Shaping a minibinder against a protein adenylyltransferase

The target is a protein adenylyltransferase from Burkholderiales, or possibly one domain of it. The site is built mostly from helices and loops, and mixes hydrophobic side chains with charged and polar ones.

Target sequence: MSRYDADDTYCYPGTDVLRNKAEITNAEDLDTYEGELSTLRSIEILEKPIAGQFDLAHLQHVHLALFQDVYDWAGKIRTVDISRGNSRFANVRFIESAANDIFNRLARENWLKGLDANALSKRLAHYLSEINALHPFREGNGRVQRIFISQLSQSAGYQLDYSDLEQEQIYQAMELAFNGDESILANLISDRLDRNE

Starting minibinder, 78 residues: SSIILDAIKKEIDKLKERVESGDVSEEMLKEIKRMLRIVQVNITVQEEPNQKMKEKLKEYKKEVKAILKEYKEKKAAQ

A model of the two together, with the target as the first chain:
């Protein structure tokens, strides 16, 4: 089911149900189907992490890997503007240039290597918030963001596990970060970083 | 019913049985930690539409942690 306001053809006519490879038109059935297949694919990603340079293409490959069984548009940048409530995400015309700016800054920070847990948590919160504001896909942005940020953290020397967070806690922290206050999100991450091995 | 959740539960039950029967090998520890990572990652990636699956995975996380605790107790008793 679409969770964004958009004027597009991603959904079946007159519905909030996303077009999908199984041609499922019931929202609950699509949720079950998507959940089953994306869970299988996430296990696969854990066993064989997606190779990449932590750039937009890497983010797209994660989305493709998660959703390749569900959506024909898996791994593709959206072609319509989307919003949720009062939040507007990156305009489609600027997604690629905005992404390049974000990921070039990440590269200049050496992909956050060499930071202690406290410093790393602040930078992970920042990049999670920046990628969230970008929102380059029609759906599935949250799952891709979490996998990408967890892989970035692991590459920087720390396991990140926020599986004990309730959705309301992380949504509130993400909303604050969207509006310029990253401190709550950074604290949630800091409490959940463990040094690799 | 979820096919992938049933498969994960089956693997968790196998780990539980092995630890209950006294397997405290280093390979056993690696397998427990691998299962814990699988469950944690899948909880982390779930979103609101998948709340039912997320709740089930949280139950499995508790089960795997209990297995790890039993492993450590048996290892220490050797």
């Amino acid at each position: 089911m679409s969770r964004y306001d958009a004027d597009d053809t991603y959904c079946y006519p007159g519905t909030d149900v996303l077009r999908n490879k199984a041609e499922i038109t019931n929202a609950e059935d699509l949720d079950t189907y998507e959940g089953e297949l994306s869970t299988l694919r996430s296990i696969e990603i854990l066993e064989k992490p997606i190779a990449g340079q932590f750039d937009l293409a890497h983010l797209q490959h994660v989305h493709l890997a998660l959703f390749q069984d569900v959506y024909d548009w898996a791994g593709k940048i959206r072609t319509v503007d989307i919003s949720r409530g009062n939040s507007r995400f990156a305009n489609v015309r600027f997604i690629e240039s905005a992404a390049n700016d974000i990921f070039n800054r990440l590269a200049r920070e050496n992909w956050l290597k060499g930071l202690d847990a406290n410093a790393l948590s602040k930078r992970l919160a920042h990049y999670l918030s920046e990628i969230n504001a970008l929102h380059p896909f029609r759906e599935g942005n949250g799952r891709v963001q979490r996998i990408f940020i967890s892989q970035l953290s692991q590459s920087a020397g720390y396991q990140l596990d926020y599986s004990d967070l309730e959705q309301e806690q992380i949504y509130q922290a993400m909303e604050l970060a969207f509006n310029g206050d990253e401190s709550i999100l950074a604290n949630l991450i800091s409490d959940r970083l463990d040094r690799n091995e | 019913s979820s096919i992938i959740l049933d498969a994960i539960k089956k693997e968790i039950d196998k780990l539980k049985e092995r630890v209950e029967s006294g397997d405290v090998s280093e390979e056993m520890l690696k397998e427990i930690k691998r299962m814990l990572r699988i469950v944690q990652v899948n909880i982390t990636v779930q979103e609101e539409p998948n709340q039912k699956m997320k709740e089930k995975l949280k139950e499995y996380k508790k089960e795997v942690k209990a297995i790890l605790k039993e492993y450590k107790e048996k290892k220490a008793a050797q």

All structures and binding outcomes here are computed, and none has been measured. Each mutant is made from, and compared with, the best design so far, called the parent. Residues belong to the binder unless marked as the target's.

S1N and S2R change the binder's N-terminus, where S1 has no stable contact and S2 hydrogen-bonds to target E36. Does predicted binding improve?

Prediction: No, it declines. The mutant cannot be placed reliably, so its contacts offer no explanation.

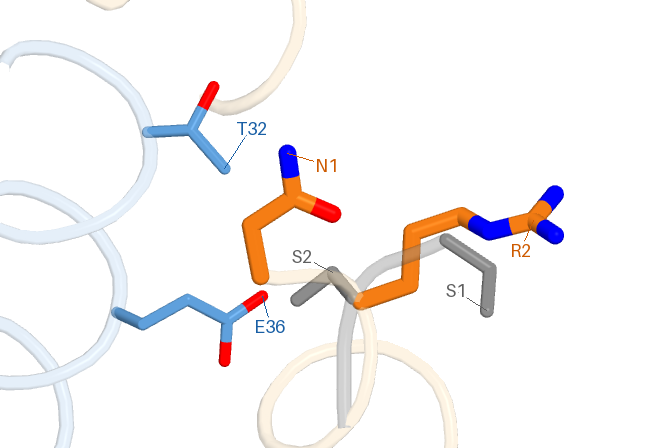
S1N and S2R overlaid on the parent's pose near target T32 and E36, with old side chains gray, new ones orange and target residues blue. Dashes in these pictures mark polar contacts in a single prediction; some don't hold up in repeat predictions, and the text doesn't count them.

V45I enlarges a helix 2 residue that rests against target R143 and I147. Does it tighten or loosen the modelled complex?

Prediction: It tightens the complex, and V45I is carried forward. Isoleucine touches the same residues, so its extra carbon probably fills the space more snugly.

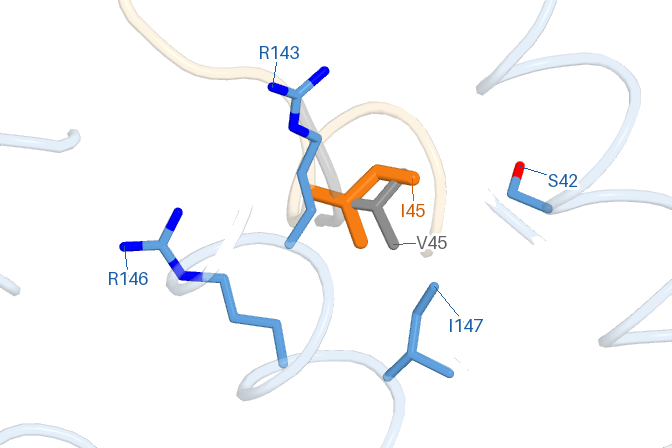
V45I beside target S42, R143, R146 and I147.

T44E and I45Q alter neighbors in helix 2. T44 lies against target R146 and Y162 and hydrogen-bonds to the target's S163 backbone, while I45 touches target R143 and I147. Is this mutant a weaker or stronger partner in the model?

Prediction: Much weaker, it appears, with no dependable pose. Burying a charge or a polar amide here may be costly.

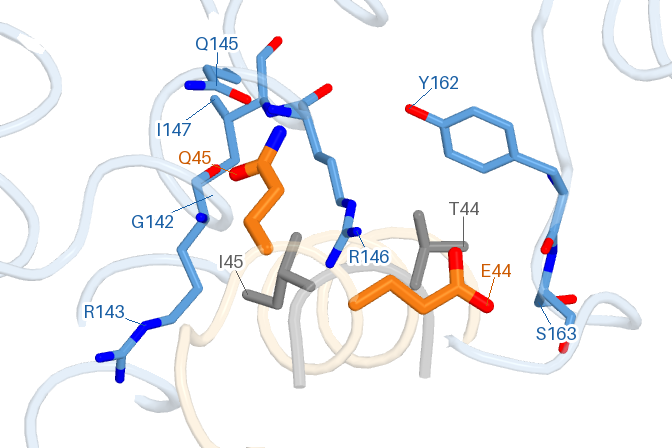
T44E and I45Q overlaid on the parent's pose near target R143, R146, I147 and Y162.

K33L replaces a helix 2 lysine that forms a salt bridge with target E197. Is binding expected to improve?

Prediction: No, it is on a par, and the parent stays. Leucine makes no lasting contact, while others appear, including I4 against target I43. The bridge may be dispensable, or these gains may offset it.

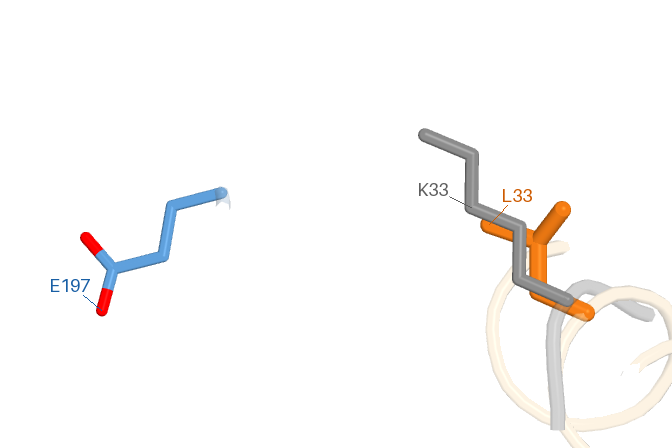
K33L near target E197.

I43K puts a charge where helix 2 leans on target S163. Does the computed complex tighten or loosen?

Prediction: It loosens greatly, and no reliable pose emerges. A long, charged side chain may be unable to stand in for isoleucine's compact packing.

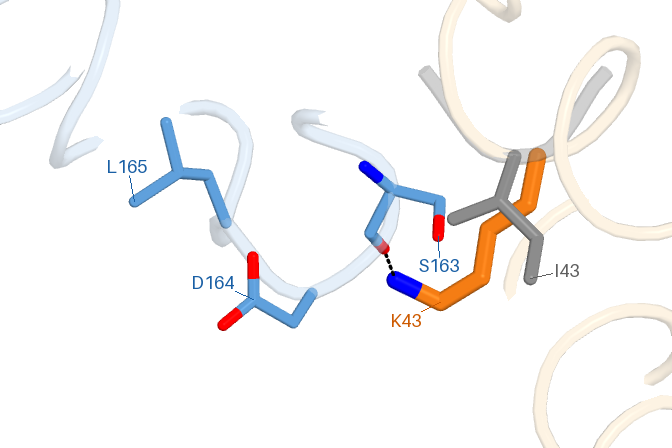
I43K beside target S163, D164 and L165.

T44L removes the hydroxyl that bonds to the target's S163 backbone, and E47Q neutralizes a loop residue paired with target R3. Is the modelled partner weaker or stronger?

Prediction: Far weaker, and its placement is uncertain. Losing either polar interaction could be responsible.

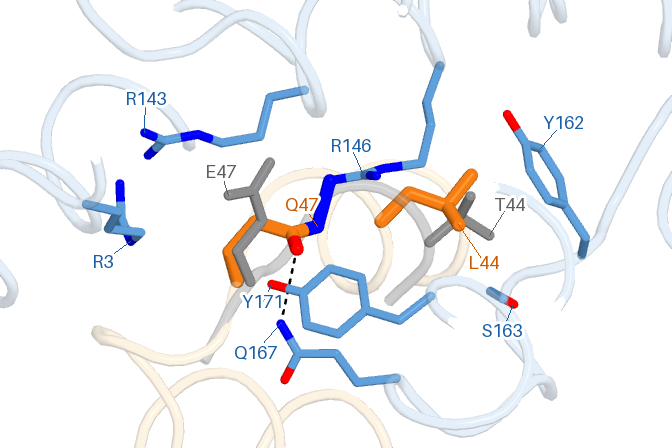
T44L and E47Q among target R3, R146, Y162 and S163.

I4V trims a helix 1 residue lying on target E36, T39 and L40, while V41F enlarges a helix 2 residue touching target L46. Does predicted binding improve?

Prediction: Yes, greatly, and both substitutions join the parent. V4 keeps the old contacts, while F41 spans target S42, L46 and I147. The ring's wider hydrophobic coverage is the likely reason, though neither change is tested alone.

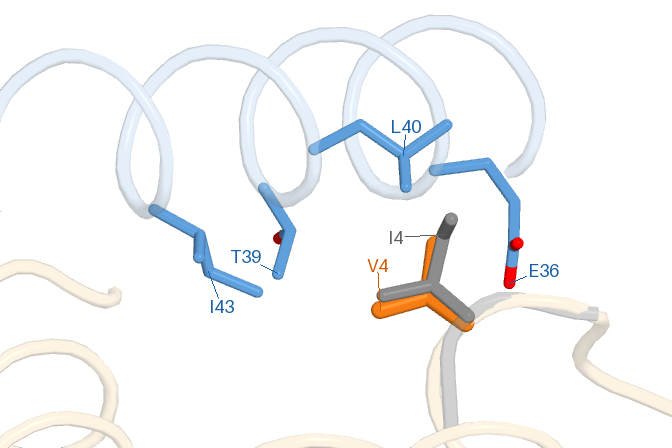
I4V beside target E36, T39, L40 and I43.

I43Y and P49Y introduce tyrosines where I43 meets target S163 and the loop residue P49 meets target R3 and D31. Do they tighten or loosen the modelled complex?

Prediction: They loosen it sharply. Y43 still touches target S163 and Y49 hydrogen-bonds to target R143, but salt bridges to target R3 and E197 disappear. Added bulk, or the loss of proline's rigidity, may unsettle the loop.

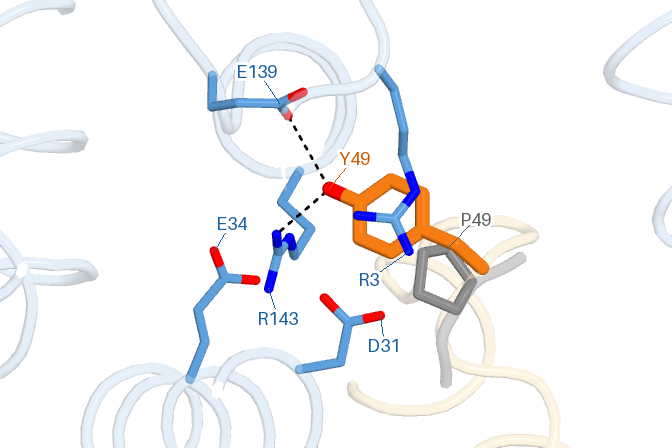
P49Y near target R3, D31 and R143.

T44Y puts a ring in place of the threonine that bonds to target R146 and S163. Is this mutant computed to be a weaker or stronger partner?

Prediction: Weaker, it appears. Tyrosine presses against target R146, S150 and Y162 but loses those hydrogen bonds, and the extra packing apparently fails to repay them.

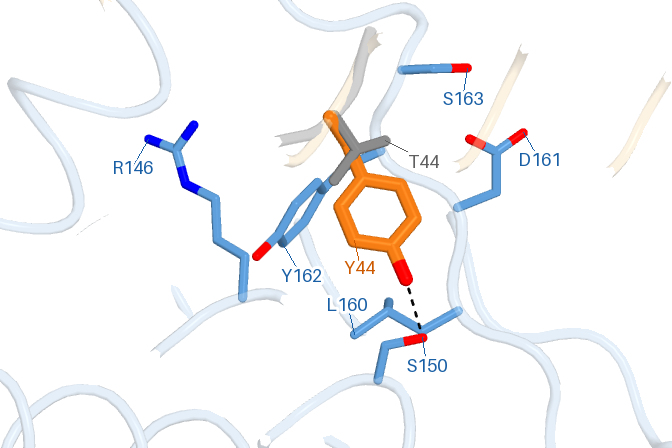
T44Y among target R146, S150, Y162 and S163.

I38S shrinks a helix 2 residue covering target I43 and L46, and K58Y replaces helix 3's salt bridge partner for target E166. Is binding expected to improve?

Prediction: No, it declines steeply. Both new side chains only graze the target, and R34 loses its bridge to target E47. Lost hydrophobic cover and lost charge pairing may both contribute.

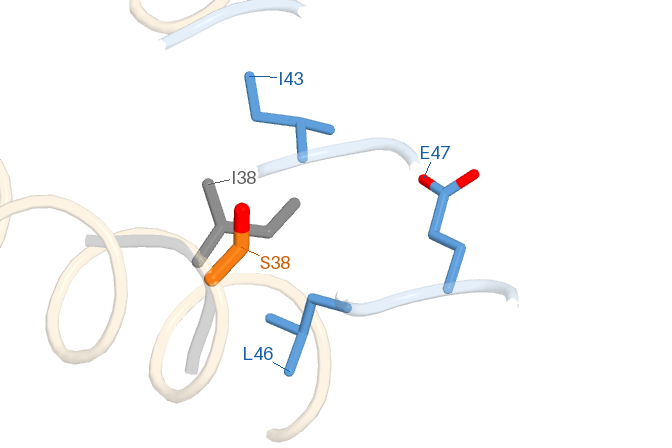
I38S beside target I43, L46 and E47.

Q40M and F41M place methionines in helix 2, where Q40 hydrogen-bonds to target D161 and F41 covers target S42, L46 and I147. Does the modelled complex tighten or loosen?

Prediction: It loosens. M40 touches target D161 without the hydrogen bond, and M41 misses target I147. Either loss could explain the drop.

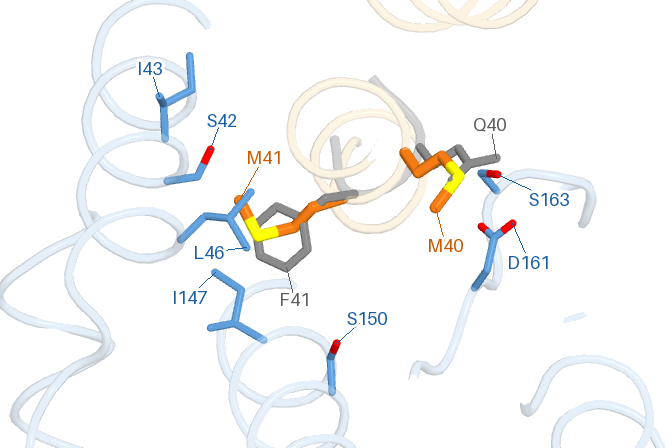
Q40M and F41M near target S42, L46, I147 and D161.

R34I replaces the helix 2 arginine that pairs with target E47. Is the predicted partner weaker or stronger?

Prediction: Much weaker. Isoleucine finds no steady contact, and hydrogen bonds to target R146 and G142 vanish farther along. The salt bridge probably helps hold the whole helix in position.

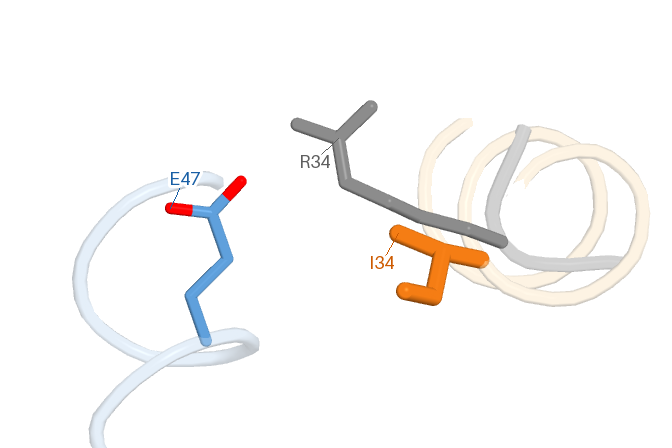
R34I opposite target E47.

F41N swaps the ring on target S42, L46 and I147 for a small amide, while K54L changes a helix 3 residue that just brushes target Q167. Does computed binding improve?

Prediction: No, it declines. N41 retains only target L46, and L54 remains peripheral, making the missing ring the likelier cause.

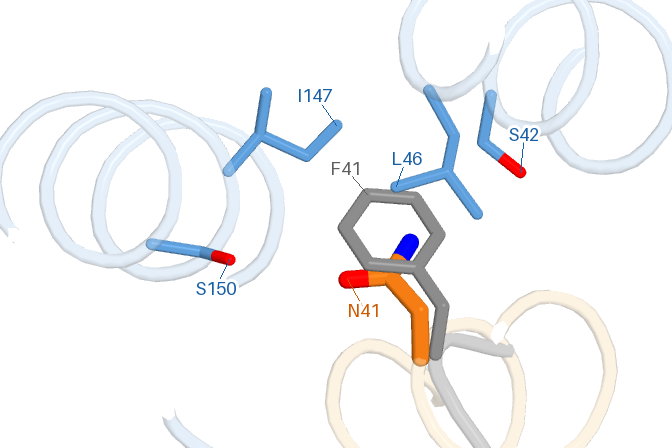
F41N beside target S42, L46, I147 and S150.

R37F changes a helix 2 residue that skims target L46, and P49E replaces the proline on target R3 and D31. Do they tighten or loosen the computed complex?

Prediction: They loosen it greatly. Yet F37 settles against target L46 and Q159, and E49 forms a salt bridge with target R3. F41 does slip off target S42, but the contacts do not readily explain so large a drop.

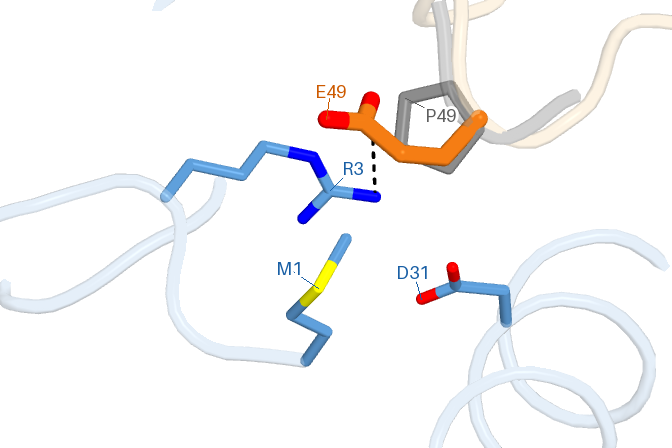
P49E near target M1, R3 and D31.

N42A and T44S shorten two helix 2 residues. N42 hydrogen-bonds to target S42, and T44 to target R146 and S163. Is this a weaker or stronger partner in the model?

Prediction: Far stronger, it appears, and both substitutions are kept. A42 hardly reaches target T39, while S44 preserves threonine's bonds and adds one to the target's Y162 backbone. Binder E47 gains a salt bridge to target R146. Smaller side chains may let the helix seat better, though the credit belongs to the pair.

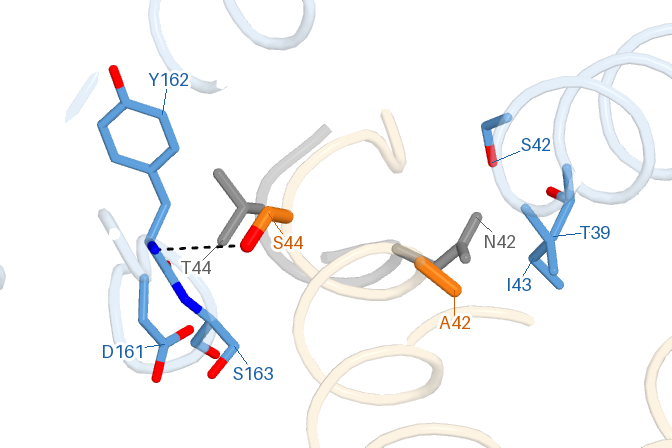
N42A and T44S among target T39, S42, Y162 and S163.

Q46T shortens a loop residue that hydrogen-bonds to target T39. Does predicted binding improve?

Prediction: No, it is about level, so Q46 stays. Threonine only grazes target T39, but M53 now rests there and binder E47 pairs with target R143, perhaps compensating.

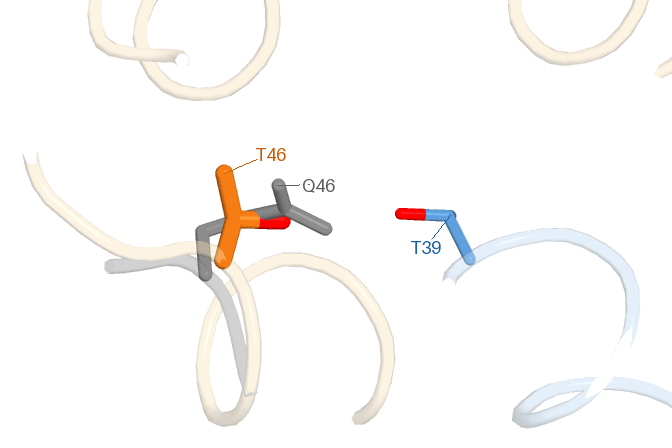
Q46T beside target T39.

R34V replaces the arginine bridging to target E47, and M53V shortens a helix 3 residue lightly touching target G35, E36 and T39. Does the modelled complex tighten or loosen?

Prediction: It loosens sharply. Neither valine holds a contact. As with R34I, the lost salt bridge is a plausible cause, though M53V may contribute.

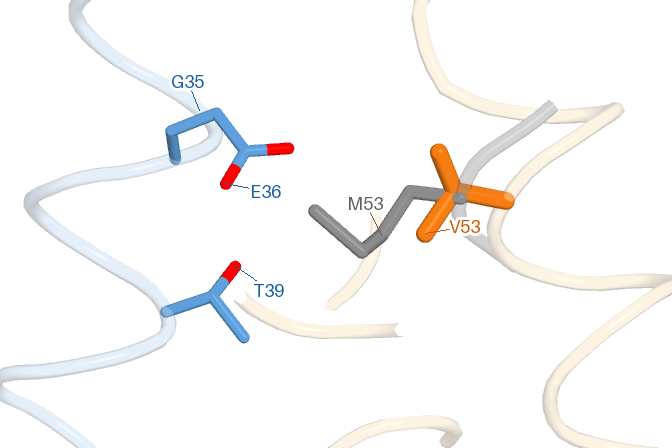
M53V near target G35, E36 and T39.

S2H changes the serine bonded to target E36, and F41Q replaces the ring on target S42, L46 and I147. Is the predicted partner weaker or stronger?

Prediction: Much weaker. H2 keeps its bond, and Q41 hydrogen-bonds to target S150 and the target's L160 backbone. However, the binder shifts, and helix 1 loses its backbone bonds to target E36. Polar contacts seem a poor replacement for the ring's packing, although S2H may share the blame.

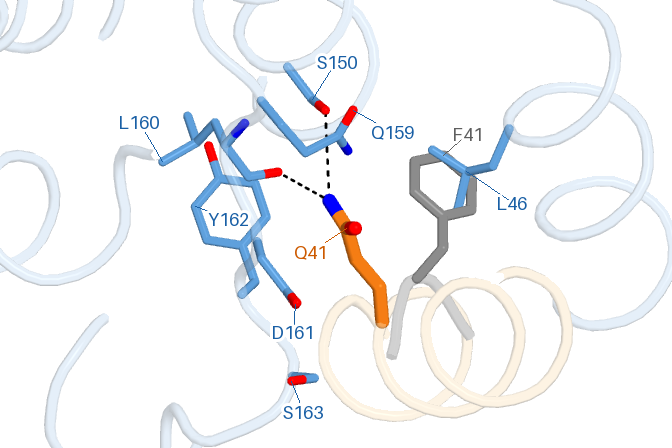
F41Q near target L46, S150 and L160.

The best design overall carries I4V, V41F, N42A, T44S and V45I. It is predicted to bind far better than the start, with a confidently modelled interface.

Final sequence: SSIVLDAIKKEIDKLKERVESGDVSEEMLKEIKRMLRIVQFAISIQEEPNQKMKEKLKEYKKEVKAILKEYKEKKAAQ

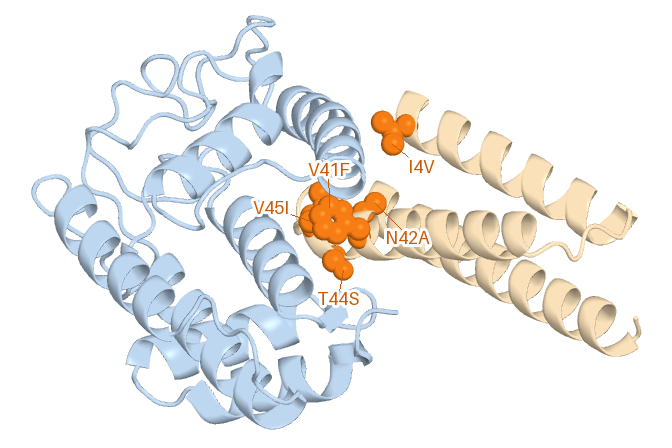
The final complex, with the target pale blue, the binder pale orange and side chains that differ from the start as orange spheres.

The predictions favor a binder that works mainly through helix 2. They prefer phenylalanine at 41 over target S42, L46 and I147, isoleucine at 45 against target I147, and retained isoleucines at 38 and 43. Position 44 suits a small hydroxyl side chain that reaches the target's Y162 and S163 backbone, with serine faring best in combination with alanine at 42.

Around that center, they favor complementary charges, most clearly R34 opposite target E47. Binder E47 facing target R3 and R146, K58 facing target E166, and proline at 49 also look worth keeping, though that evidence comes from paired substitutions. Helix 1 adds backbone hydrogen bonds to target E36, while positions 33 and 46 tolerate the changes tried. The predictions argue against polar residues at 41, bulk at 44, lysine at 43 and giving up the arginine at 34.